Amino acid substitutions in a minibinder against SufE

The target is the cysteine desulfuration protein SufE from Hyphomicrobiales, and the binder is a helical protein of 63 residues.

Target sequence: MPGPNGDHDRTEAMSTIPEYLDALKARFPSGGDWGEKLAAVLAMEAELPMMPMEEKTPDTRFHGCQSQIWLVVGRDPETGRFVMKVDSDARIMRGLLAIAHGYYHDRMPEEIAAHPPILLRDAGLLDALAPSRANGFYRLLLHIHGLGSEMAARAKDQVA

Starting design: NLSEEDRRFLREVKRFADELAKSDDAEARELARALDELIRLLISGKIGNKAEFKEKFEKRQGL

The predicted pose of the binder on its target:
């Protein structure tokens, strides 16, 4: 967690990706057994905002893994921040999606571009999953990172 | 006979299932029942190891 910050009111509502990762590592202690890791994932479900049912369509389906996942991304026109909605019918996947959401949602695209998902995987957060599901979730993270990076590249071209 | 690794995993899963079974959340209790079924299959040899356990569990959970 970041230290106290009374000097920057705008930054107090928003952690950085590295700060979020550090907070997440505290919730998933190394050396925890399978049940402890899965319990931590399930506890994350409450942090995932609900995706409106009308946005769960064939066009918003993500097809890179076996789980049923919907994903909608955009850019906040007022702030320039990457915004995303993501959901699944599977409770365990919803917990994992909450992690993906906290990691990338409401970030400047440039921050997203600078933080590929290997950093999240290397923290051991996917160790509870069988390899095929871990790989599928990682493919989702790669996809999201790619979208944010593309937005960062377009923004740089417009300003330069 | 289960390997030492599989026996350790079994203890971990049983502990987790027991915690879920005590939950006020009906979905958590259903998850506990799903785990208990798979525990029985692992003990009986109908599931061969920890890796197969995890795959079957995740498939049944819709992952």
């Amino acid at each position: 967690m970041p230290g106290p910050n009374g000097d920057h009111d705008r930054t107090e509502a928003m952690s950085t990706i590295p700060e979020y990762l550090d907070a997440l590592k505290a919730r998933f202690p190394s050396g925890g057994d399978w049940g402890e890791k899965l319990a931590a994932v399930l506890a994350m479900e409450a942090e995932l905002p609900m995706m409106p049912m009308e946005e769960k369509t064939p066009d918003t389906r993500f097809h890179g893994c076996q789980s049923q996942i919907w994903l909608v991304v955009g850019r906040d026109p007022e702030t320039g921040r990457f915004v995303m909605k993501v959901d699944s019918d599977a409770r365990i996947m919803r917990g994992l999606l909450a992690i993906a959401h906290g990691y990338y949602h409401d970030r400047m695209p440039e921050e997203i571009a600078a933080h590929p998902p290997i950093l999240l995987r290397d923290a051991g957060l996917l160790d509870a999953l069988a390899p095929s599901r871990a790989n599928g979730f990682y493919r989702l993270l790669l996809h999201i990172h790619g979208l944010g990076s593309e937005m960062a590249a377009r923004a740089k071209d417009q300003v330069a | 006979n289960l390997s030492e690794e599989d026996r350790r995993f079994l203890r971990e899963v049983k502990r987790f299932a027991d915690e879920l079974a005590k939950s006020d959340d009906a979905e958590a209790r259903e998850l506990a029942r799903a785990l208990d079924e798979l525990i029985r299959l692992l003990i009986s040899g109908k599931i061969g190891n920890k890796a197969e356990f995890k795959e079957k569990f995740e498939k049944r959970q819709g992952l």

The starting design gathers Phe9, Val13 and Phe16 of helix 1, Leu35 of helix 2, and Lys54 and Phe57 of helix 3 around the target's Trp34. Helix 3 also lies along the target's stretch from Leu129 to Arg133, and the binder's last residue, Leu63, rests against the target's Ile92 and Arg133. Salt bridges join binder Arg15 to target Asp33, binder Asp25 and Glu27 to target Arg91, and binder Glu55 to target Arg133.

All structures and changes in binding described here are computed, not measured. Each mutant is made from, and compared with, the working design, meaning the best one so far.

1. With D25S, the modelled interface improves. Asp25, in a binder loop, forms a salt bridge with the target's Arg91, whereas serine makes no lasting contact. Elsewhere, the binder's Lys54 gains packing and a hydrogen bond to the backbone of the target's Leu129. The bridge appears dispensable, though the contacts do not show how its removal helps a distant residue. D25S enters the working design.

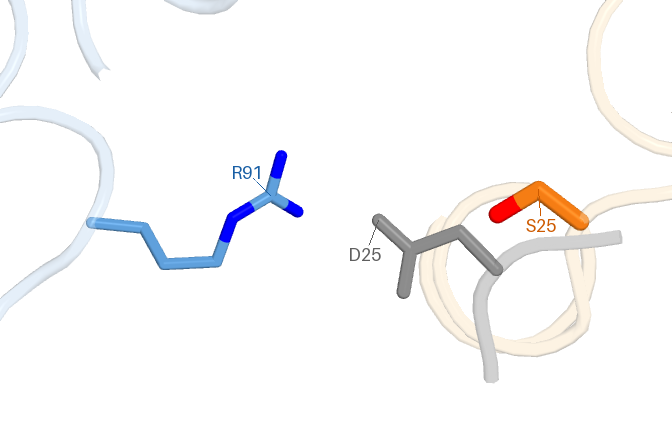
D25S beside the target's Arg91, with the old side chain gray, the new one orange and target residues blue. Only one of the repeated predictions is pictured each time, with dashes for its possible hydrogen bonds; a bond that most other predictions lack is treated as absent in the text.

2. F9Y and G62L together make predicted binding much weaker. Tyrosine still packs against the target's Trp34, and leucine, like the loop glycine it replaces, only grazes the target. The binder shifts, however, and its Phe16, Lys54 and Phe57 lose contacts with the target's Ala39, Leu129 and Ile92, respectively. Either the added hydroxyl or the loss of glycine's flexibility could be responsible. Neither substitution is kept.

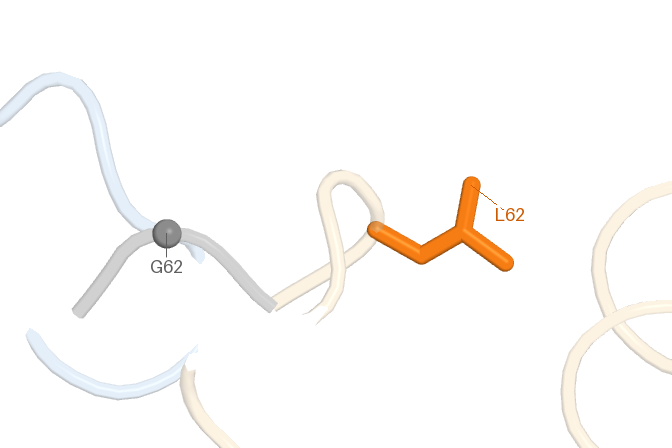
G62L, with the old binder laid onto the new pose and no target residue near enough to draw.

3. F16Y strengthens the modelled interaction. The ring on helix 1 still covers the target's Gly35, Leu38 and Ala39, although it leaves Trp34. No new hydrogen bond appears, so the contacts offer no clear explanation; a hydroxyl may simply suit a partly exposed position. The working design now carries D25S and F16Y.

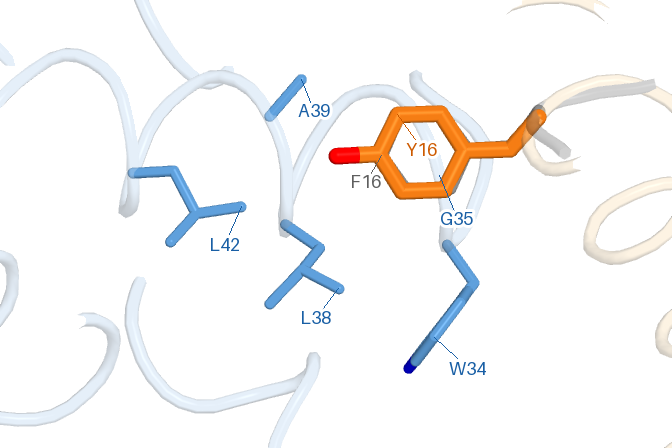
F16Y with the target's Trp34, Gly35, Leu38, Ala39 and Leu42.

4. On making K54I, the modelled interface deteriorates. Lysine packs against the target's Leu129 and Ala130 while hydrogen bonding to the backbone of Asp127 and Leu129. Isoleucine keeps the packing and adds Trp34, but its side chain cannot donate hydrogen bonds, which probably accounts for the decline. The binder's Glu58 also stops packing on the target's Arg133. Lys54 stays.

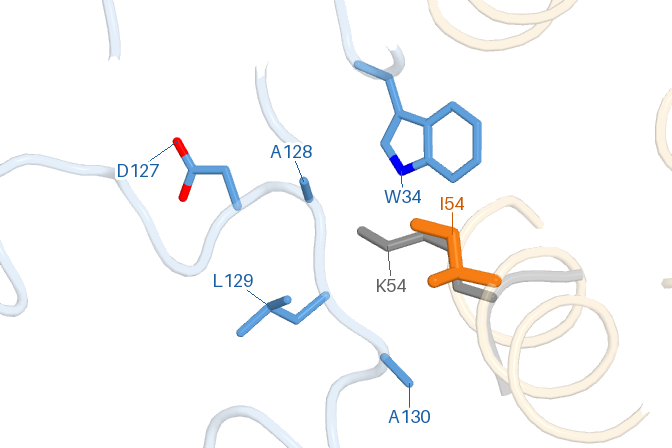
K54I with the target's Trp34 and Asp127 through Ala130.

5. F57Y leaves predicted binding far weaker. Phe57, on helix 3, sits against the target's Trp34, Leu38 and Ile92, but with tyrosine the binder has no reliable placement. A hydroxyl among these nonpolar side chains would plausibly lack both room and a hydrogen-bonding partner. Phenylalanine is retained.

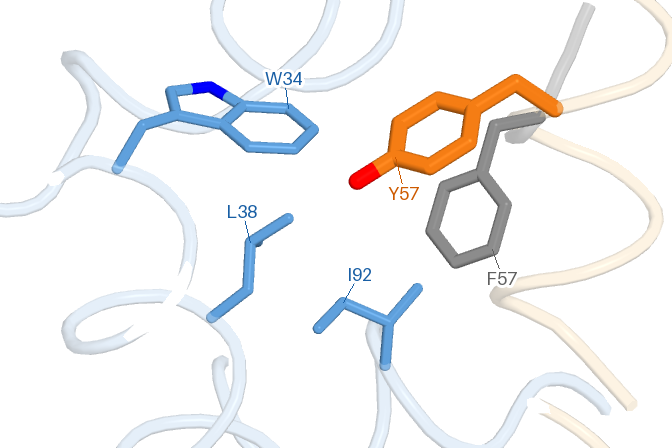
F57Y with the target's Trp34, Leu38 and Ile92.

6. Combining E27D with S44G weakens the modelled interaction sharply. Beforehand, the binder's Glu27 packs against the target's Arg91 and Ser44 has no persistent target contact; afterwards, the complex cannot be modelled with confidence. Glycine may loosen helix 2, and aspartate has a shorter reach, but this mutant cannot separate the two effects. Both are discarded.

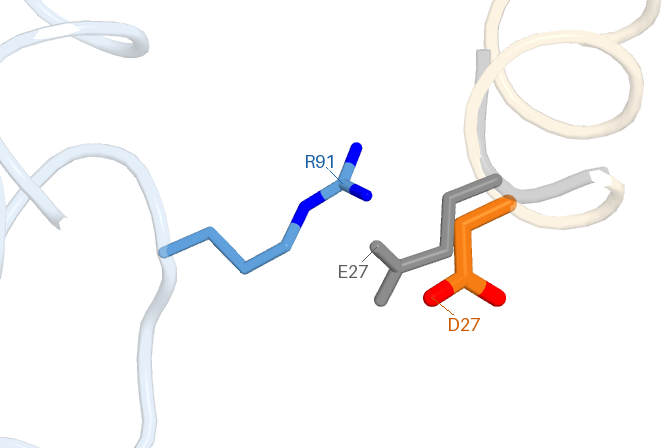
E27D beside the target's Arg91.

7. With V13A, the modelled interface deteriorates severely. Valine on helix 1 packs against the target's Trp34, and the alanine mutant has no well-defined pose. Removing two methyl groups, with nothing else changed, may leave the pocket around the tryptophan underfilled. The working design is unchanged.

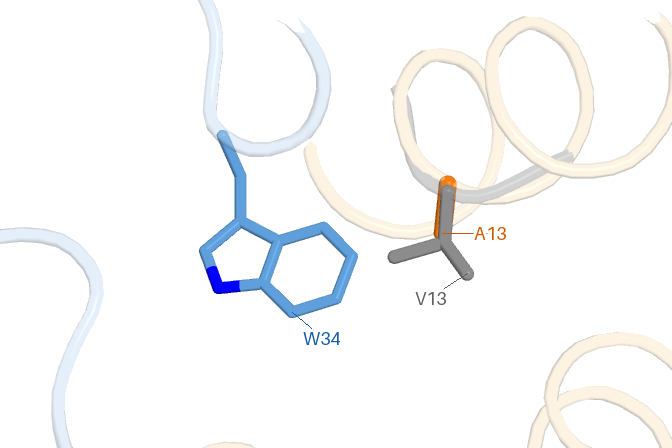
V13A, laid onto the earlier pose, beside the target's Trp34.

8. When V13A is paired with L31M, predicted binding is stronger. Ala13 packs on the target's Trp34, and the binder's Glu12 and Lys54 now do so too, while its Ala51 gains the target's Pro131. The binder's Tyr16, Phe57 and Glu58 give up packing on the target's Leu38, Ile92 and Leu129, respectively. Met31, like the leucine before it, only brushes the target's Leu42.

Since this mutant differs from the previous one only by L31M, methionine rescues the alanine, perhaps by repacking the binder's interior. Its effect alone is untested. Both substitutions join the working design.

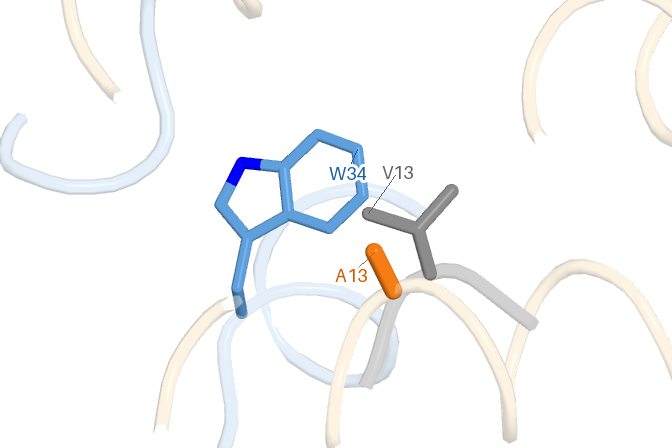
V13A beside the target's Trp34.

9. L63Q makes the modelled interaction much weaker. The binder's terminal leucine packs on the target's Arg91 and Ile92, and its backbone hydrogen bonds to their backbone and to Arg133. Glutamine offers the same backbone, yet no dependable pose results. Leucine's nonpolar side chain probably holds the chain end where those bonds can form, and it is kept.

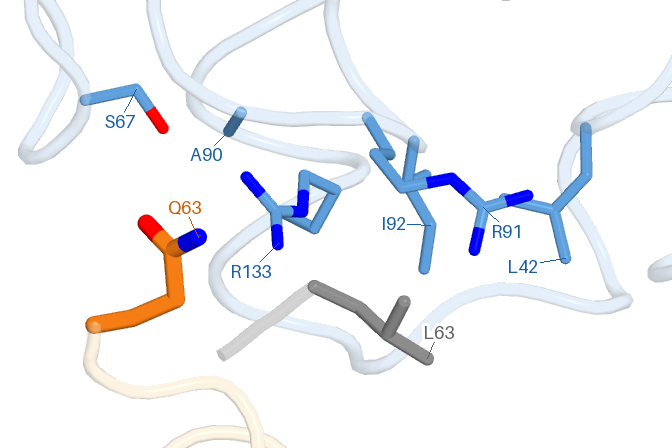
L63Q, laid onto the earlier pose, with the target's Leu42, Ser67, Ala90, Arg91, Ile92 and Arg133.

10. F57Y, applied to the present working design, again leaves predicted binding far weaker. Phe57 now packs on the target's Trp34 and Leu38, and tyrosine once more yields no trustworthy placement. The same result in two backgrounds supports the idea that this site does not accommodate a hydroxyl. Phe57 remains.

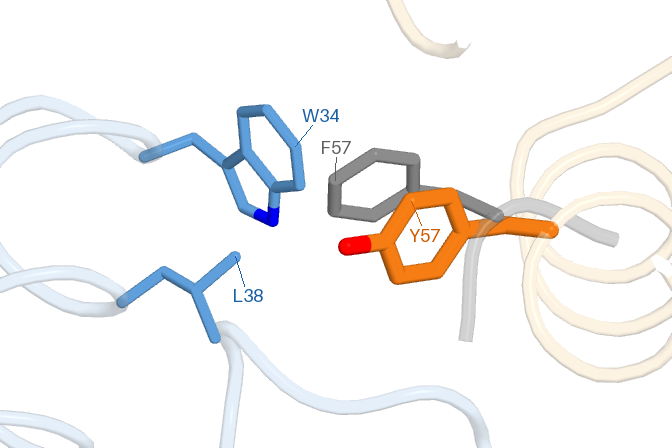
F57Y, laid onto the earlier pose, with the target's Trp34 and Leu38.

11. R8K leaves the modelled interface essentially unchanged. Arginine on helix 1 hydrogen bonds to the backbone of the target's Gly31, whereas lysine keeps the charge but only skims Gly31 and Gly32. This peripheral bond seems to contribute little. The substitution is not adopted.

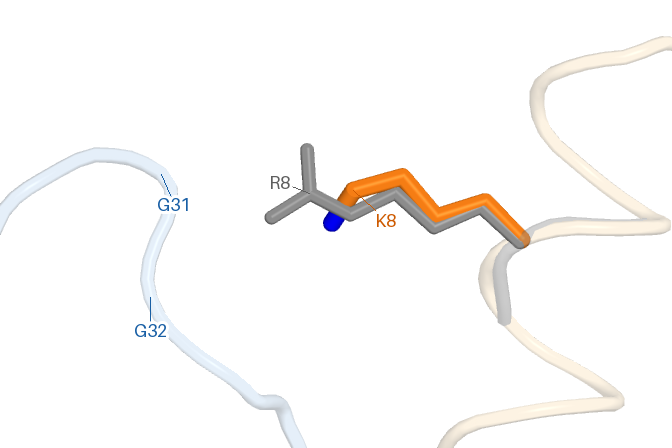
R8K beside the target's Gly31 and Gly32.

12. With K54F, the modelled interaction gets weaker. Phenylalanine packs on the same target residues as lysine, namely Trp34, Ala128, Leu129 and Ala130, but forfeits the hydrogen bond to the Asp127 backbone. The binder's Glu12 also loses its packing on the target's Trp34. As with isoleucine, nonpolar contact apparently cannot replace the amino group, so lysine stays.

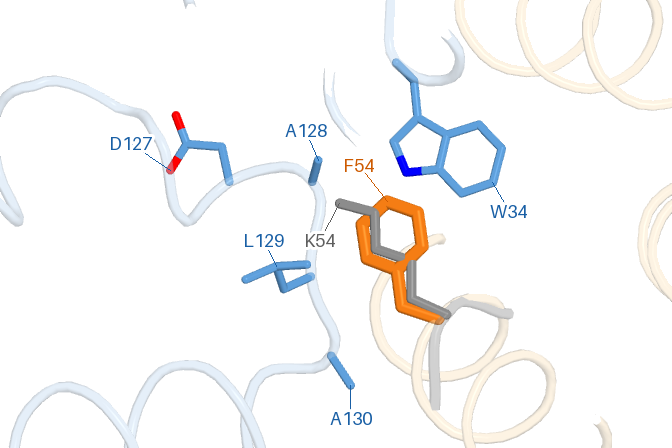
K54F with the target's Trp34 and Asp127 through Ala130.

13. A51M with E55H weakens predicted binding. Methionine packs on the target's Pro131, just as alanine does. Glu55 lies against the target's Ala130, Pro131 and Ser132 and hydrogen bonds to the serine's side chain and backbone, but histidine hardly reaches Ala130. The binder's Glu12 again stops packing on the target's Trp34. The lost serine bonds are a likely cause, although neither substitution is tested alone. Neither is carried forward.

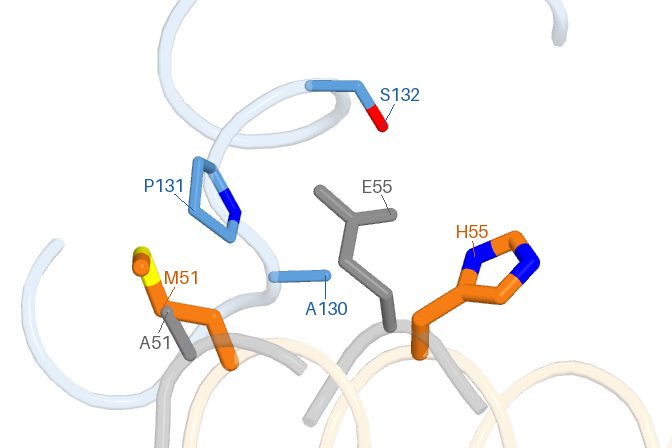
E55H and A51M with the target's Ala130, Pro131 and Ser132.

14. The modelled interface deteriorates greatly with F9A. Phe9 packs against the target's Trp34, and without its ring the binder finds no convincing pose. Alanine presumably removes one wall of the tryptophan's pocket. The working design keeps Phe9.

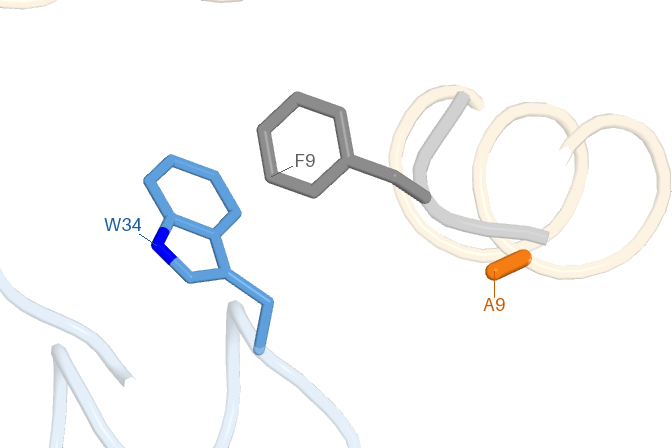
F9A, laid onto the earlier pose, beside the target's Trp34.

15. After E27T, predicted binding is about the same. Glutamate on helix 2 forms a salt bridge with the target's Arg91, which the short, neutral threonine scarcely contacts. Exposed ion pairs often add little because water competes for both charges, and that may apply here. Glu27 stays.

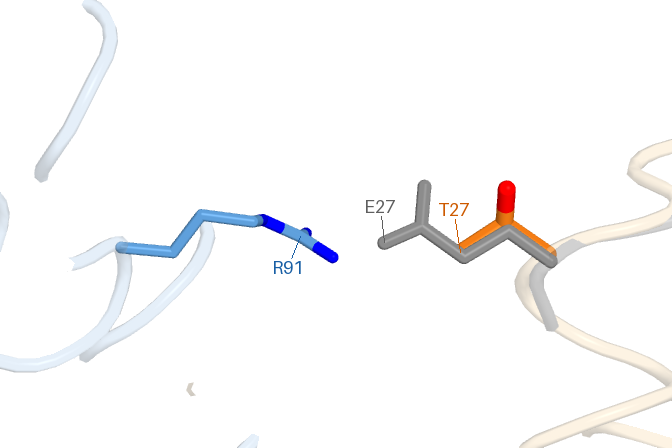
E27T beside the target's Arg91.

16. K54I, in the present background, makes the modelled interaction far weaker. Isoleucine retains the target's Trp34, Leu129 and Ala130 but loses Ala128 and the hydrogen bond to Asp127. The neighboring binder residue, Glu55, also loses its packing on the target's Pro131 and its bonds to Ser132. This suggests that lysine helps seat helix 3 along the target loop. K54I is set aside.

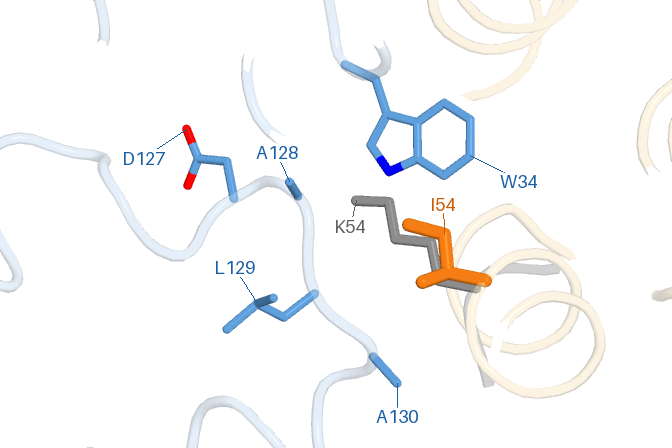
K54I with the target's Trp34 and Asp127 through Ala130.

17. With L63V, predicted binding is much weaker. Leucine's packing on the target's Arg91 and Ile92, and its backbone hydrogen bonds to these residues and Arg133, give way to an uncertain pose. Valine is nonpolar but shorter and branched nearer the backbone. Taken with L63Q, this suggests that shape matters as well as hydrophobicity. Leu63 is retained.

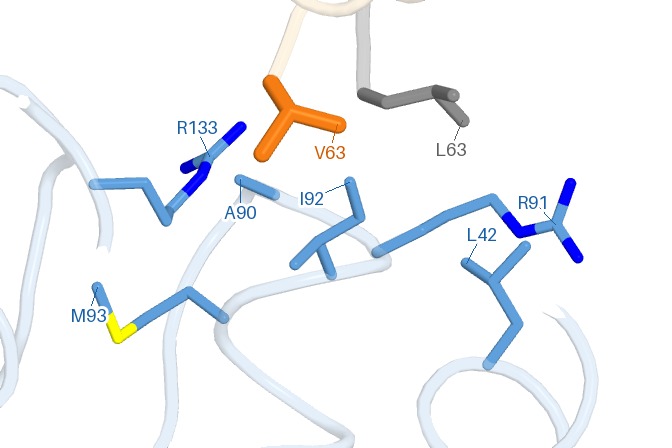
L63V, laid onto the earlier pose, with the target's Leu42, Ala90 through Met93, and Arg133.

18. L35F causes the modelled interface to deteriorate markedly. The new ring on helix 2 contacts the target's Trp34, as leucine does, but the binder's Glu12, Tyr16 and Phe57 all lose their packing on it. The bulkier side chain probably keeps the tryptophan from settling into its pocket. Leucine stays.

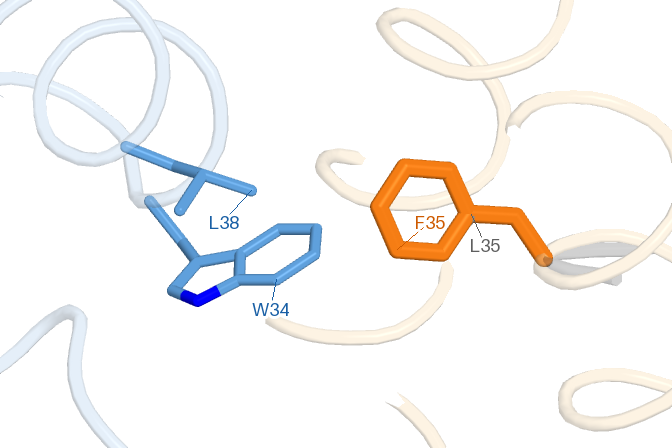
L35F with the target's Trp34 and Leu38.

19. E27D together with K54I weakens the modelled interaction. Aspartate loses glutamate's salt bridge to the target's Arg91, isoleucine again loses the target's Ala128 and the Asp127 hydrogen bond, and the binder's Glu12 stops packing on the target's Trp34. K54I alone is enough to cause a decline; why the pair fares less badly is unclear. Neither is kept.

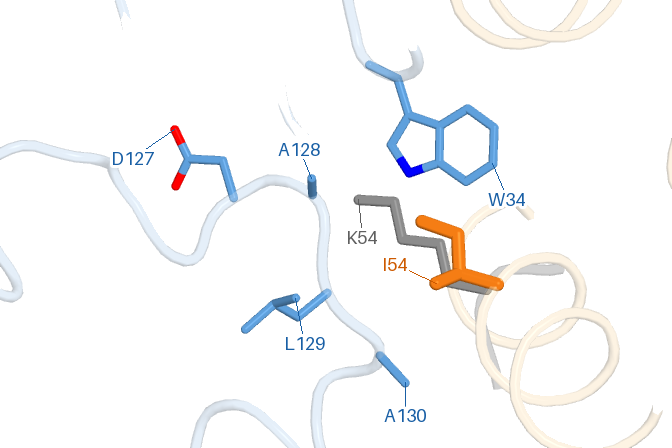
K54I with the target's Trp34 and Asp127 through Ala130.

The best design overall is mutant 8, which carries V13A, F16Y, D25S and L31M. Its predicted binding is far stronger than that of the starting design, and its interface is modelled with confidence.

Final design: NLSEEDRRFLREAKRYADELAKSDSAEAREMARALDELIRLLISGKIGNKAEFKEKFEKRQGL

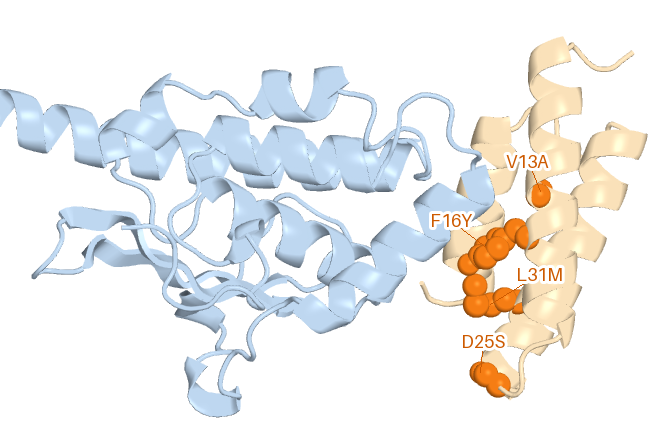
The final complex, with the target pale blue, the binder pale orange and side chains that differ from the start as orange spheres.

For this target, the predictions favor a closely fitted nonpolar pocket around its Trp34. On the binder, that means Phe9, Leu35 and Phe57, with tyrosine preferred at position 16 and alanine at 13 when Met31 accompanies it. Changes to avoid are stripping the ring from position 9, enlarging position 35, adding a hydroxyl at 57 and shrinking position 13 on its own.

Along the target's Asp127 to Arg133, the predictions favor long side chains that both pack and hydrogen bond: the binder's Lys54, Glu55 and Glu58, the last forming a salt bridge with Arg133. Nonpolar replacements for Lys54 fare consistently worse. The binder's end is best anchored at the target's Arg91 and Ile92 by Leu63, rather than glutamine or valine. By contrast, the individual salt bridges from binder positions 25 and 27 to the target's Arg91, and the hydrogen bond from binder Arg8, appear optional.